Side-chain changes in a nanobody against a glutamate synthase central-N domain-containing protein

The target, from Rhabditida and possibly a single domain of the protein, is: MMLSYLQVLKRTTYKGWRTKVIDIVYPTQHDSKGLVPALDRICSEACAAALDGYQVIVLSDRRVCRQLVAISPLLALGAVHQCLLKQQLRMKVAFSMIIYG

The starting nanobody, numbered sequentially along its chain, is: QVQLQESGGGLVQAGGSLRLSCAASGNTSSIYTMGWYRQAPGKEREFVAGIRGERTVYADSVKGRFTISRDNAKNTVYLQMNSLKPEDTAVYYCAASLKGYNDKYWGQGTQVTVSS

Computed backbone of the complex, before any changes:
Amino acid sequence: MMLSYLQVLKRTTYKGWRTKVIDIVYPTQHDSKGLVPALDRICSEACAAALDGYQVIVLSDRRVCRQLVAISPLLALGAVHQCLLKQQLRMKVAFSMIIYG
Amino acid sequence: QVQLQESGGGLVQAGGSLRLSCAASGNTSSIYTMGWYRQAPGKEREFVAGIRGERTVYADSVKGRFTISRDNAKNTVYLQMNSLKPEDTAVYYCAASLKGYNDKYWGQGTQVTVSS
Repeated sequence: MMLSYLQVLKRTTYKGWRTKVIDIVYPTQHDSKGLVPALDRICSEACAAALDGYQVIVLSDRRVCRQLVAISPLLALGAVHQCLLKQQLRMKVAFSMIIYG
Repeated sequence: QVQLQESGGGLVQAGGSLRLSCAASGNTSSIYTMGWYRQAPGKEREFVAGIRGERTVYADSVKGRFTISRDNAKNTVYLQMNSLKPEDTAVYYCAASLKGYNDKYWGQGTQVTVSS
């Protein structure tokens, strides 16, 4: 379809939509002690992405395995939302979720 | 093609201070953001601080203790690290992002060791 092809070309010439995937997992061995540090990491990654000009942040649990446990997607989203608000970056990004669990 | 050269790392006692520098060279007009990341042994690289124009962003763990600044004339970014804690021990990497690109350019890293 000609318009779709032109939209793809315009996307690349309009600097393209930049998406940052942030893994919402942490080492299983950290157990309950791993949650708060993981939230801090995820929030720091989101703030760095917003500063870098990413327009979409995807919170993903795709890397879940025996060695990596997932943070509740709702908790991760809420924490990132609050961190971006505190740094006045919330209006710069959109969220999406990729949940495999 | 951007090259980043870090300096200023070393050994410091807890409560002390260090100032890291990162000089950018090459095609510096394409640089969009500059910043600092760190990696402690056995951990993933984590964001510390970033700067774009006058806008600064900090990880919660360093707010109030670390200050990022930029000298545009020298294409150099600084990280003033005060009230250092043993938890700050890591290799610190300078990073630069280019406008419109996802990839970052990285320095070789400088070791910061904070003894208790």

The site is mostly helical, with the hydrophobic target residue L51 beside the acidic D52. The nanobody's CDR2 gathers around target L51, Q87 and L89, CDR1 meets L51 and D52, and CDR3 reaches D52, Y54 and the strand residue R18. Framework residue F47 rests on target S44 and A48.

All structures and binding outcomes here are computer predictions, not measurements. Each trial alters the best design so far, called the template, and is compared with it.

Trial 1 combines R55W in CDR2 with Y101H in CDR3. R55 lies against target L51 and L89, and Y101 hydrogen-bonds through its backbone to target R18. Predicted affinity is about the same, so the template stays. W55 trades the leucines for target K92, perhaps an even exchange, while H101 keeps the backbone bond.

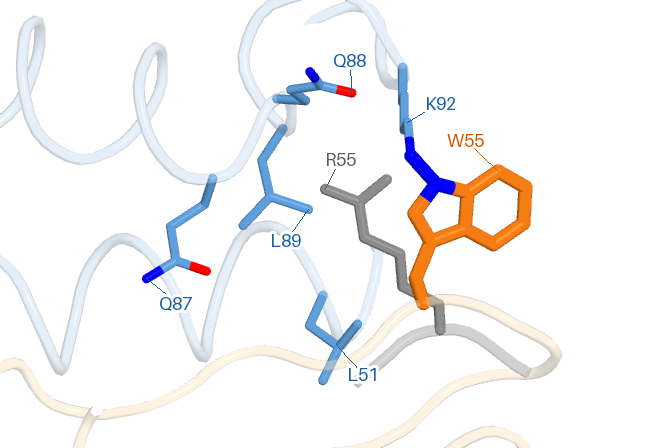
R55W near target L51, L89 and K92, with the old side chain gray, the new one orange and the target's residues blue. In every panel, a dashed line is a polar contact in that particular model; the text goes by what most predictions agree on, which may be fewer bonds.

Trial 2 makes G50S in CDR2, where the glycine only grazes target L51. The predicted effect is strongly negative, and the change is dropped. The model finds no reliable binding arrangement. There may be no room for a side chain here, particularly a polar one beside a leucine.

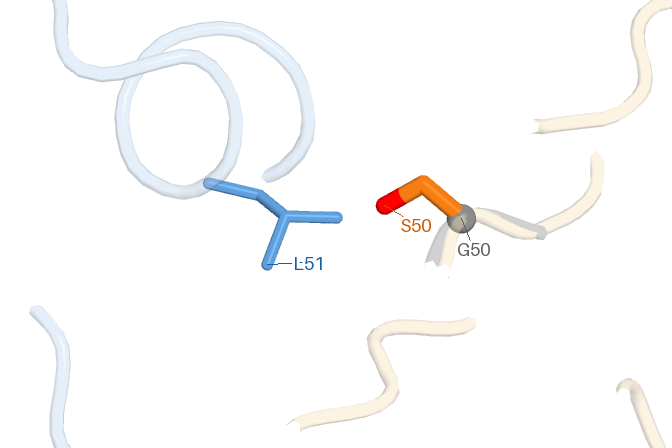
G50S, laid onto the template's pose, with target L51.

Trial 3 makes V57A in CDR2. The valine sits against target C47, L51 and Q87. The variant is predicted to bind more tightly and becomes the template. A57 retains only the L51 contact, so the gain does not come from touching more of the target. The smaller nonpolar group may let the loop settle more comfortably against the helices.

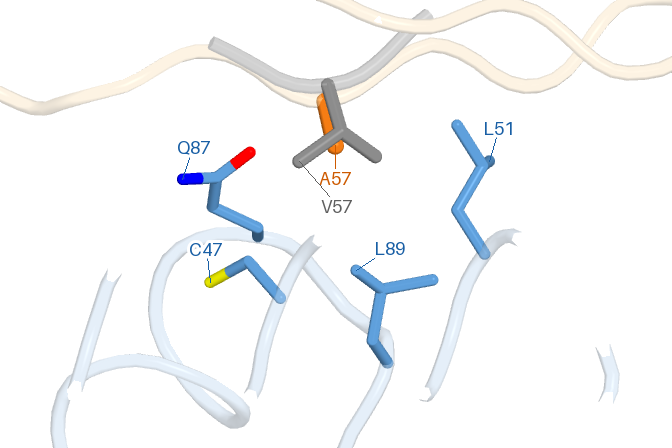
V57A with target C47, L51, Q87 and L89.

Trial 4 pairs Y32V in CDR1 with Y58A in CDR2. Y32 leans on target D52, and the backbone of Y58 hydrogen-bonds to target Q87. Predicted affinity holds roughly level, and neither change is kept. V32 has no stable contact, but A58 preserves the backbone bond. Nanobody R52 and S97 gain hydrogen bonds to target D52, which may offset the loss of Y101's bond to target R18 and N102's packing on target Y54.

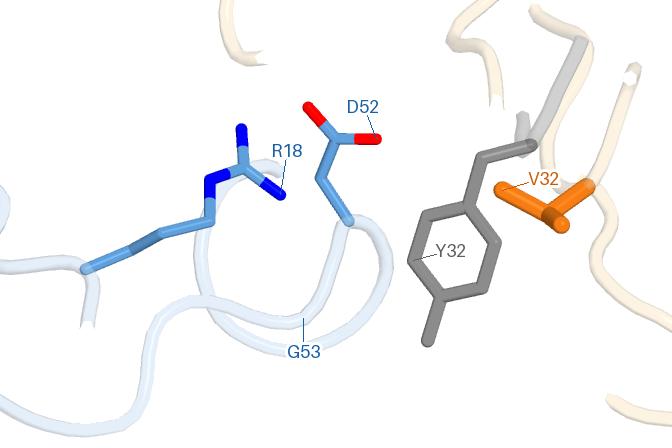
Y32V with target R18, D52 and G53.

Trial 5 makes A57S and Y58Q together. A57 touches target L51, and Y58 makes its backbone bond to target Q87. Predicted affinity falls sharply, and the pair is discarded. No dependable pose emerges. A hydroxyl at 57 may suit the leucine poorly, though the glutamine could also be responsible.

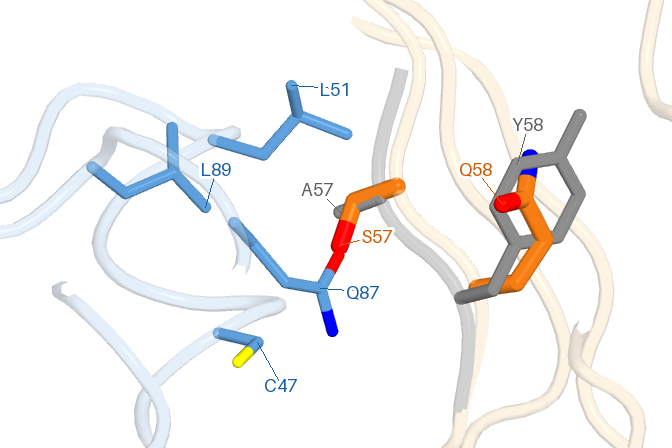
A57S and Y58Q, laid onto the template's pose, with target C47, L51, Q87 and L89.

Trial 6 combines A57N with N102W in CDR3. A57 contacts target L51, while N102 hydrogen-bonds to target R18 and both bonds to and rests on target Y54. The variant is predicted to bind far more weakly and is set aside. Its placement on the target is uncertain. Either change could be the cause, since one puts a polar amide by a leucine and the other puts a bulky ring in a polar niche.

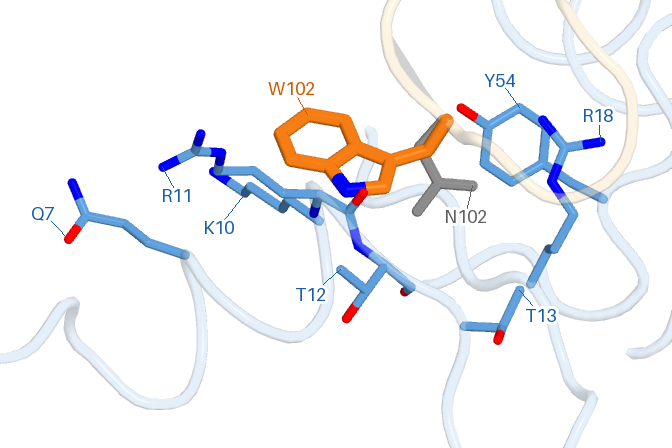
N102W, laid onto the template's pose, with target residues including R11, R18 and Y54.

Trial 7 makes Y32F, removing the hydroxyl from the ring that lies on target D52. The predicted effect is neutral, and the tyrosine stays. F32 makes the same contact, which suggests that the hydroxyl adds little.

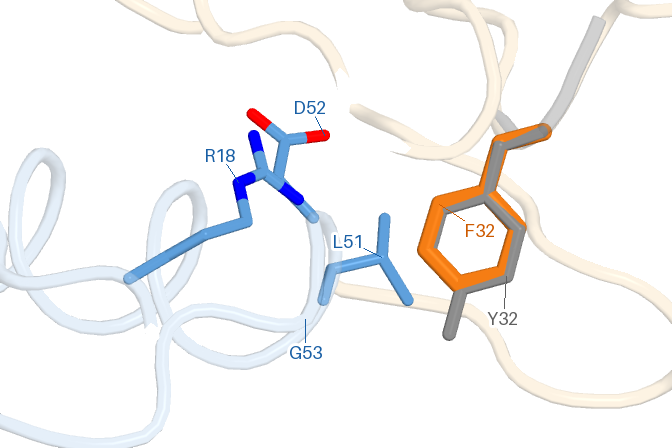
Y32F with target R18, L51, D52 and G53.

Trial 8 makes R55Q. In this template, R55 lies along target L51 and L89, hydrogen-bonds to the backbone of target Q88, and brings its positive charge close to target K92. Predicted affinity increases, and the change is carried forward. Q55 keeps both leucine contacts and bonds to the backbone of target Q87 instead. It probably relieves charge repulsion without giving up packing. The tryptophan in trial 1 also removes the charge, but it loses the leucines.

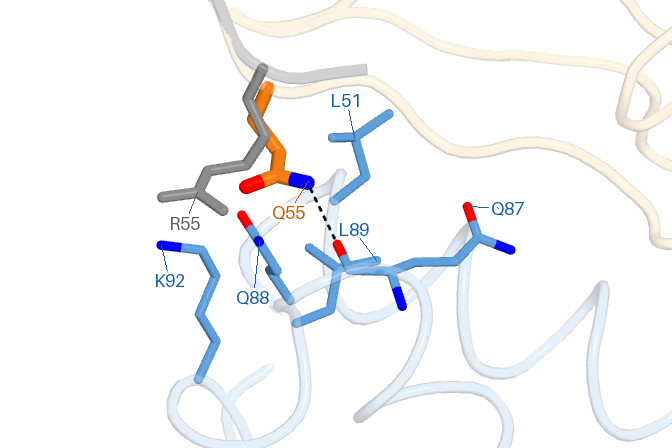
R55Q with target L51, Q87, Q88, L89 and K92.

Trial 9 tries Y32F on the new template, where Y32 still rests on target D52. Predicted affinity is essentially unchanged, so the change is not kept. The phenylalanine again takes over the contact, and the hydroxyl again seems dispensable.

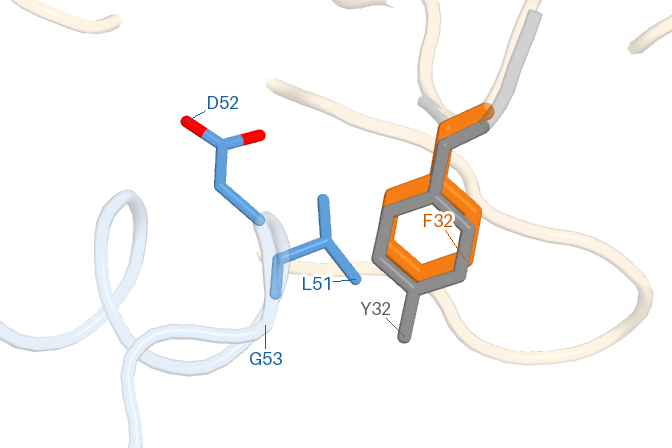
Y32F with target L51, D52 and G53.

Trial 10 makes T28I in CDR1, at a residue with no lasting target contact. The variant is predicted to bind about as well as the template, which stays. I28 does not engage the target either, so its hydrophobic surface has nothing to bury against. Nanobody D103 picks up a contact with target R11, to no evident benefit.

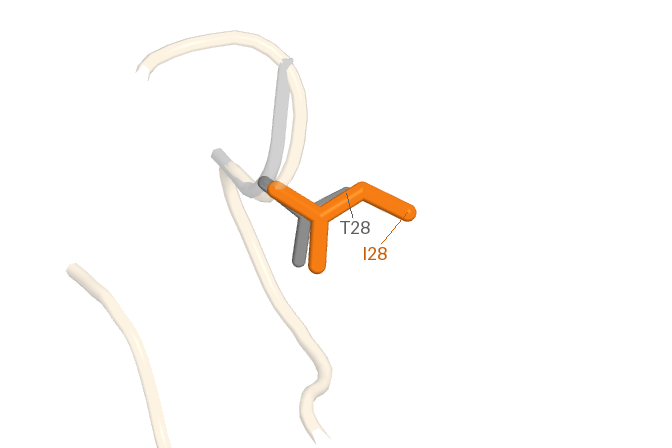
T28I, with no target residue close enough to be drawn.

Trial 11 makes R52W in CDR2. The arginine packs against target L51 and hydrogen-bonds to its backbone, with its charge near target K92. Predicted affinity decreases steeply, and R52 is retained. The model cannot place the variant with confidence. A rigid ring probably cannot reproduce the arginine's combination of packing and hydrogen bonding.

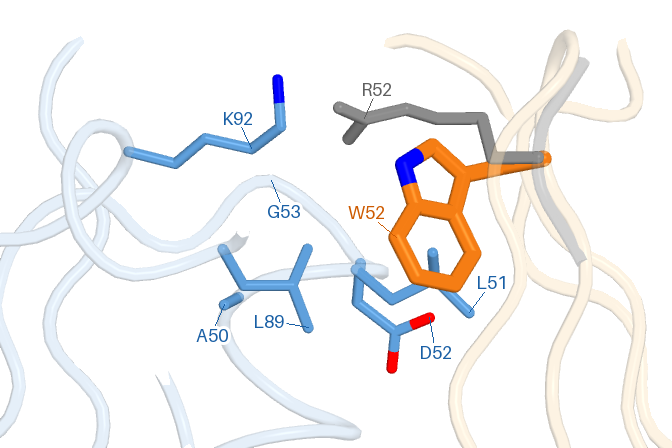
R52W, laid onto the template's pose, with target residues including L51, D52 and K92.

Trial 12 makes R52S, putting a small polar residue in place of the same arginine on target L51. The predicted effect is strongly negative, and the template stands. Again there is no trustworthy pose. Since both a large and a small replacement fare badly, the arginine's long reach and backbone bond seem to outweigh any repulsion from target K92.

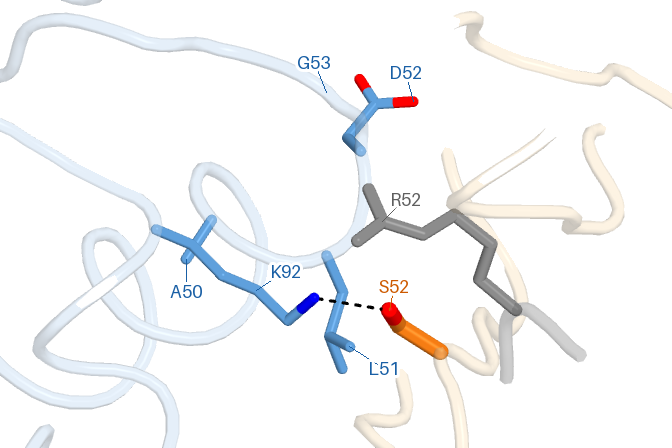
R52S with target A50, L51, D52, G53 and K92.

Trial 13 makes I51L in CDR2, where the isoleucine only brushes the target's L51. Predicted affinity falls, and the change is dropped. The new leucine touches the target just as lightly, so the contacts do not explain the decline.

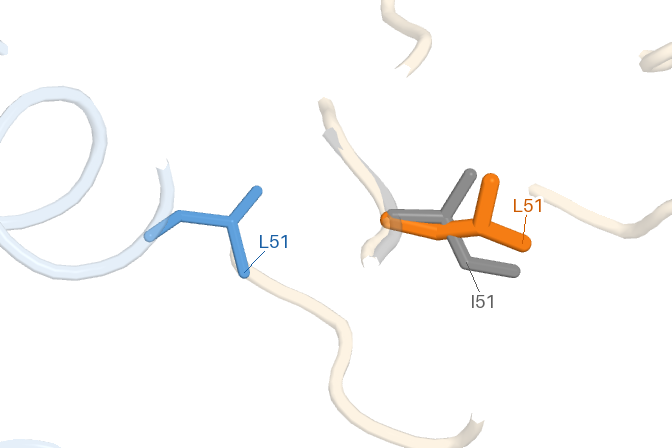
Nanobody I51L with target L51.

Trial 14 makes Y58F, at the residue whose backbone bonds to target Q87. Predicted affinity stays about level, and Y58 remains. F58 keeps the bond, as alanine does in trial 4. A contact made by the main chain can often survive a change of side chain.

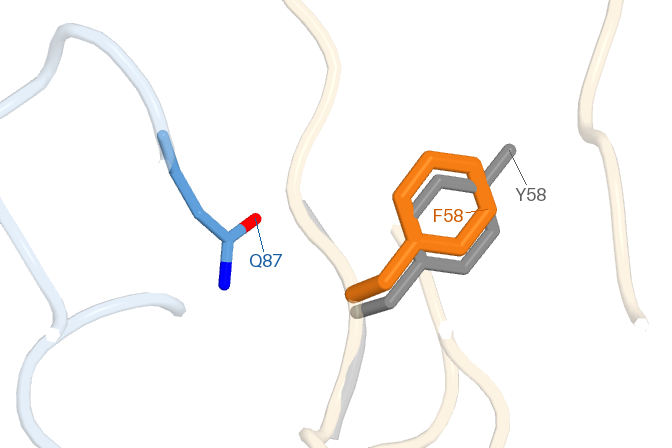
Y58F with target Q87.

Trial 15 makes G100D in CDR3. The glycine skims target R11, T12, T13 and Y14. The variant is predicted to bind more weakly and is not kept. D100 only grazes target T13 and R18, forming no salt bridge. The loop may lose useful glycine flexibility while gaining a charge with no firm partner.

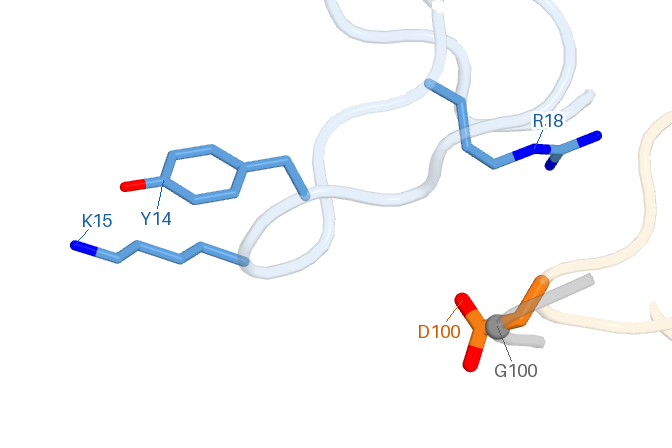
G100D with target Y14, K15 and R18.

Trial 16 combines Y101S and N102D in CDR3. In this template, Y101 lies against target R11 and T12, and N102 hydrogen-bonds to target R18. Predicted affinity rises, and both changes enter the template. S101 bonds to R18 through its backbone, while D102 forms a salt bridge with R18 and both hydrogen-bonds to and packs against target Y54. The charge pair is a plausible source of the gain, but neither change is tested alone, so the credit belongs to the two together.

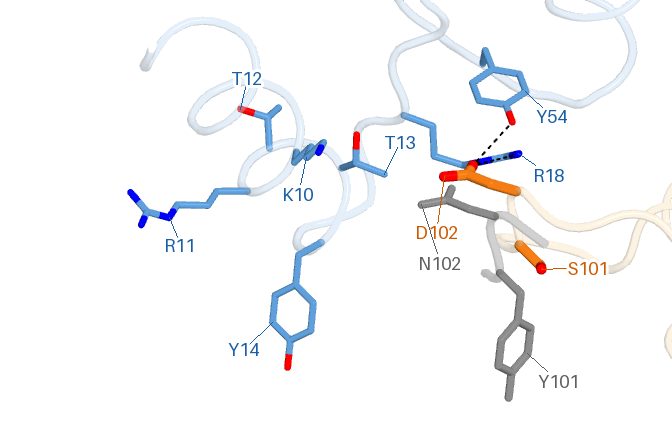
Y101S and N102D with target residues including R11, T12, R18 and Y54.

Trial 17 makes T33N in CDR1. The threonine packs against target L51 and hydrogen-bonds to target D52. The predicted effect is negative, so T33 stays. N33 keeps the D52 bond but exchanges packing on L51 for a bond to its backbone. Nanobody Y32, R52 and A57 gain contacts with target G53, A50 and L51, respectively. These apparently do not make up for the threonine's nonpolar contact with the leucine.

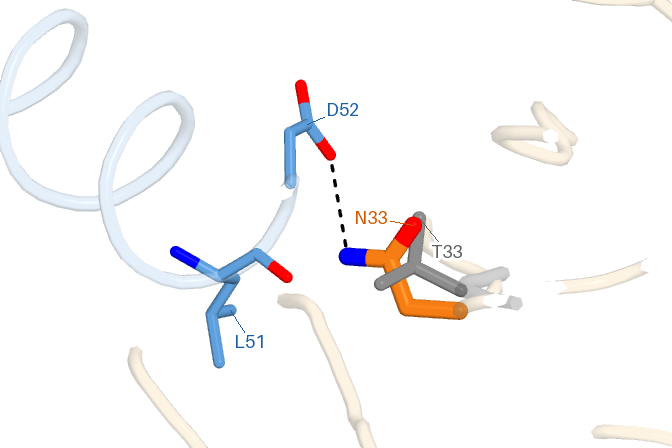
T33N with target L51 and D52.

Trial 18 tries I51L on the updated template, where I51 still just touches target L51. Predicted affinity shows no clear change, and the isoleucine stays. The leucine's contact is equally faint, and nanobody T33 loses its packing on target L51. The contacts do not explain why this outcome differs from trial 13, but neither trial favors leucine.

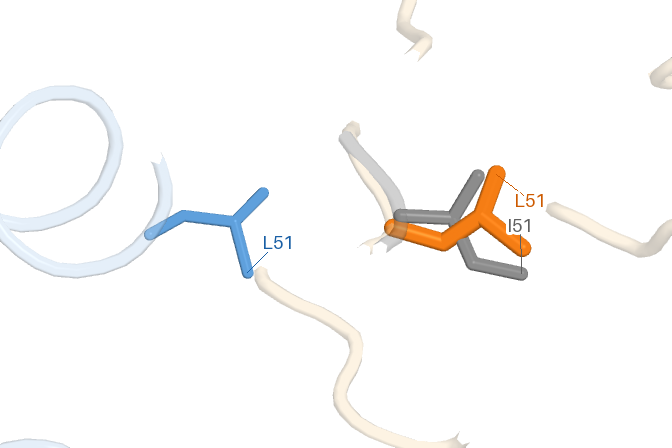
Nanobody I51L beside target L51.

The best design carries R55Q, V57A, Y101S and N102D. It is predicted to bind far more tightly than the starting nanobody, with moderate confidence in the modelled interface.

Its sequence is: QVQLQESGGGLVQAGGSLRLSCAASGNTSSIYTMGWYRQAPGKEREFVAGIRGEQTAYADSVKGRFTISRDNAKNTVYLQMNSLKPEDTAVYYCAASLKGSDDKYWGQGTQVTVSS

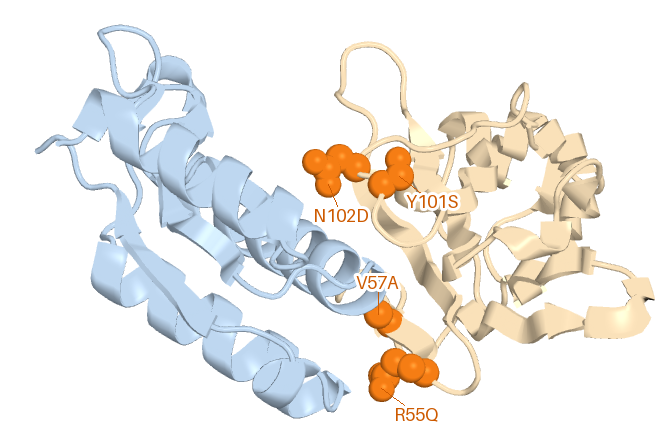
The whole final complex, with the target pale blue, the nanobody pale orange and the side chains that differ from the start as orange spheres.

The predictions favor a binder that covers target L51 while satisfying the polar groups around it. Nanobody T33 and R52 each combine packing on that leucine with a hydrogen bond, and K104, which no trial varies, forms a salt bridge with target D52. Position 55 does best with neutral glutamine, which lies on target L51 and L89 without repelling K92, and position 57 does best with a small nonpolar alanine. In CDR3, serine at 101 together with aspartate at 102 suits target R18 and Y54. Positions 28, 32 and 58 tolerate some substitutions without predicted gain.

The predictions argue against replacing R52 with tryptophan or serine, T33 with asparagine, G50 with serine or G100 with aspartate. Polar residues at 57 are also suspect, although they are tested only alongside other changes. Overall, the predictions favor well-placed packing and matched charges over added bulk.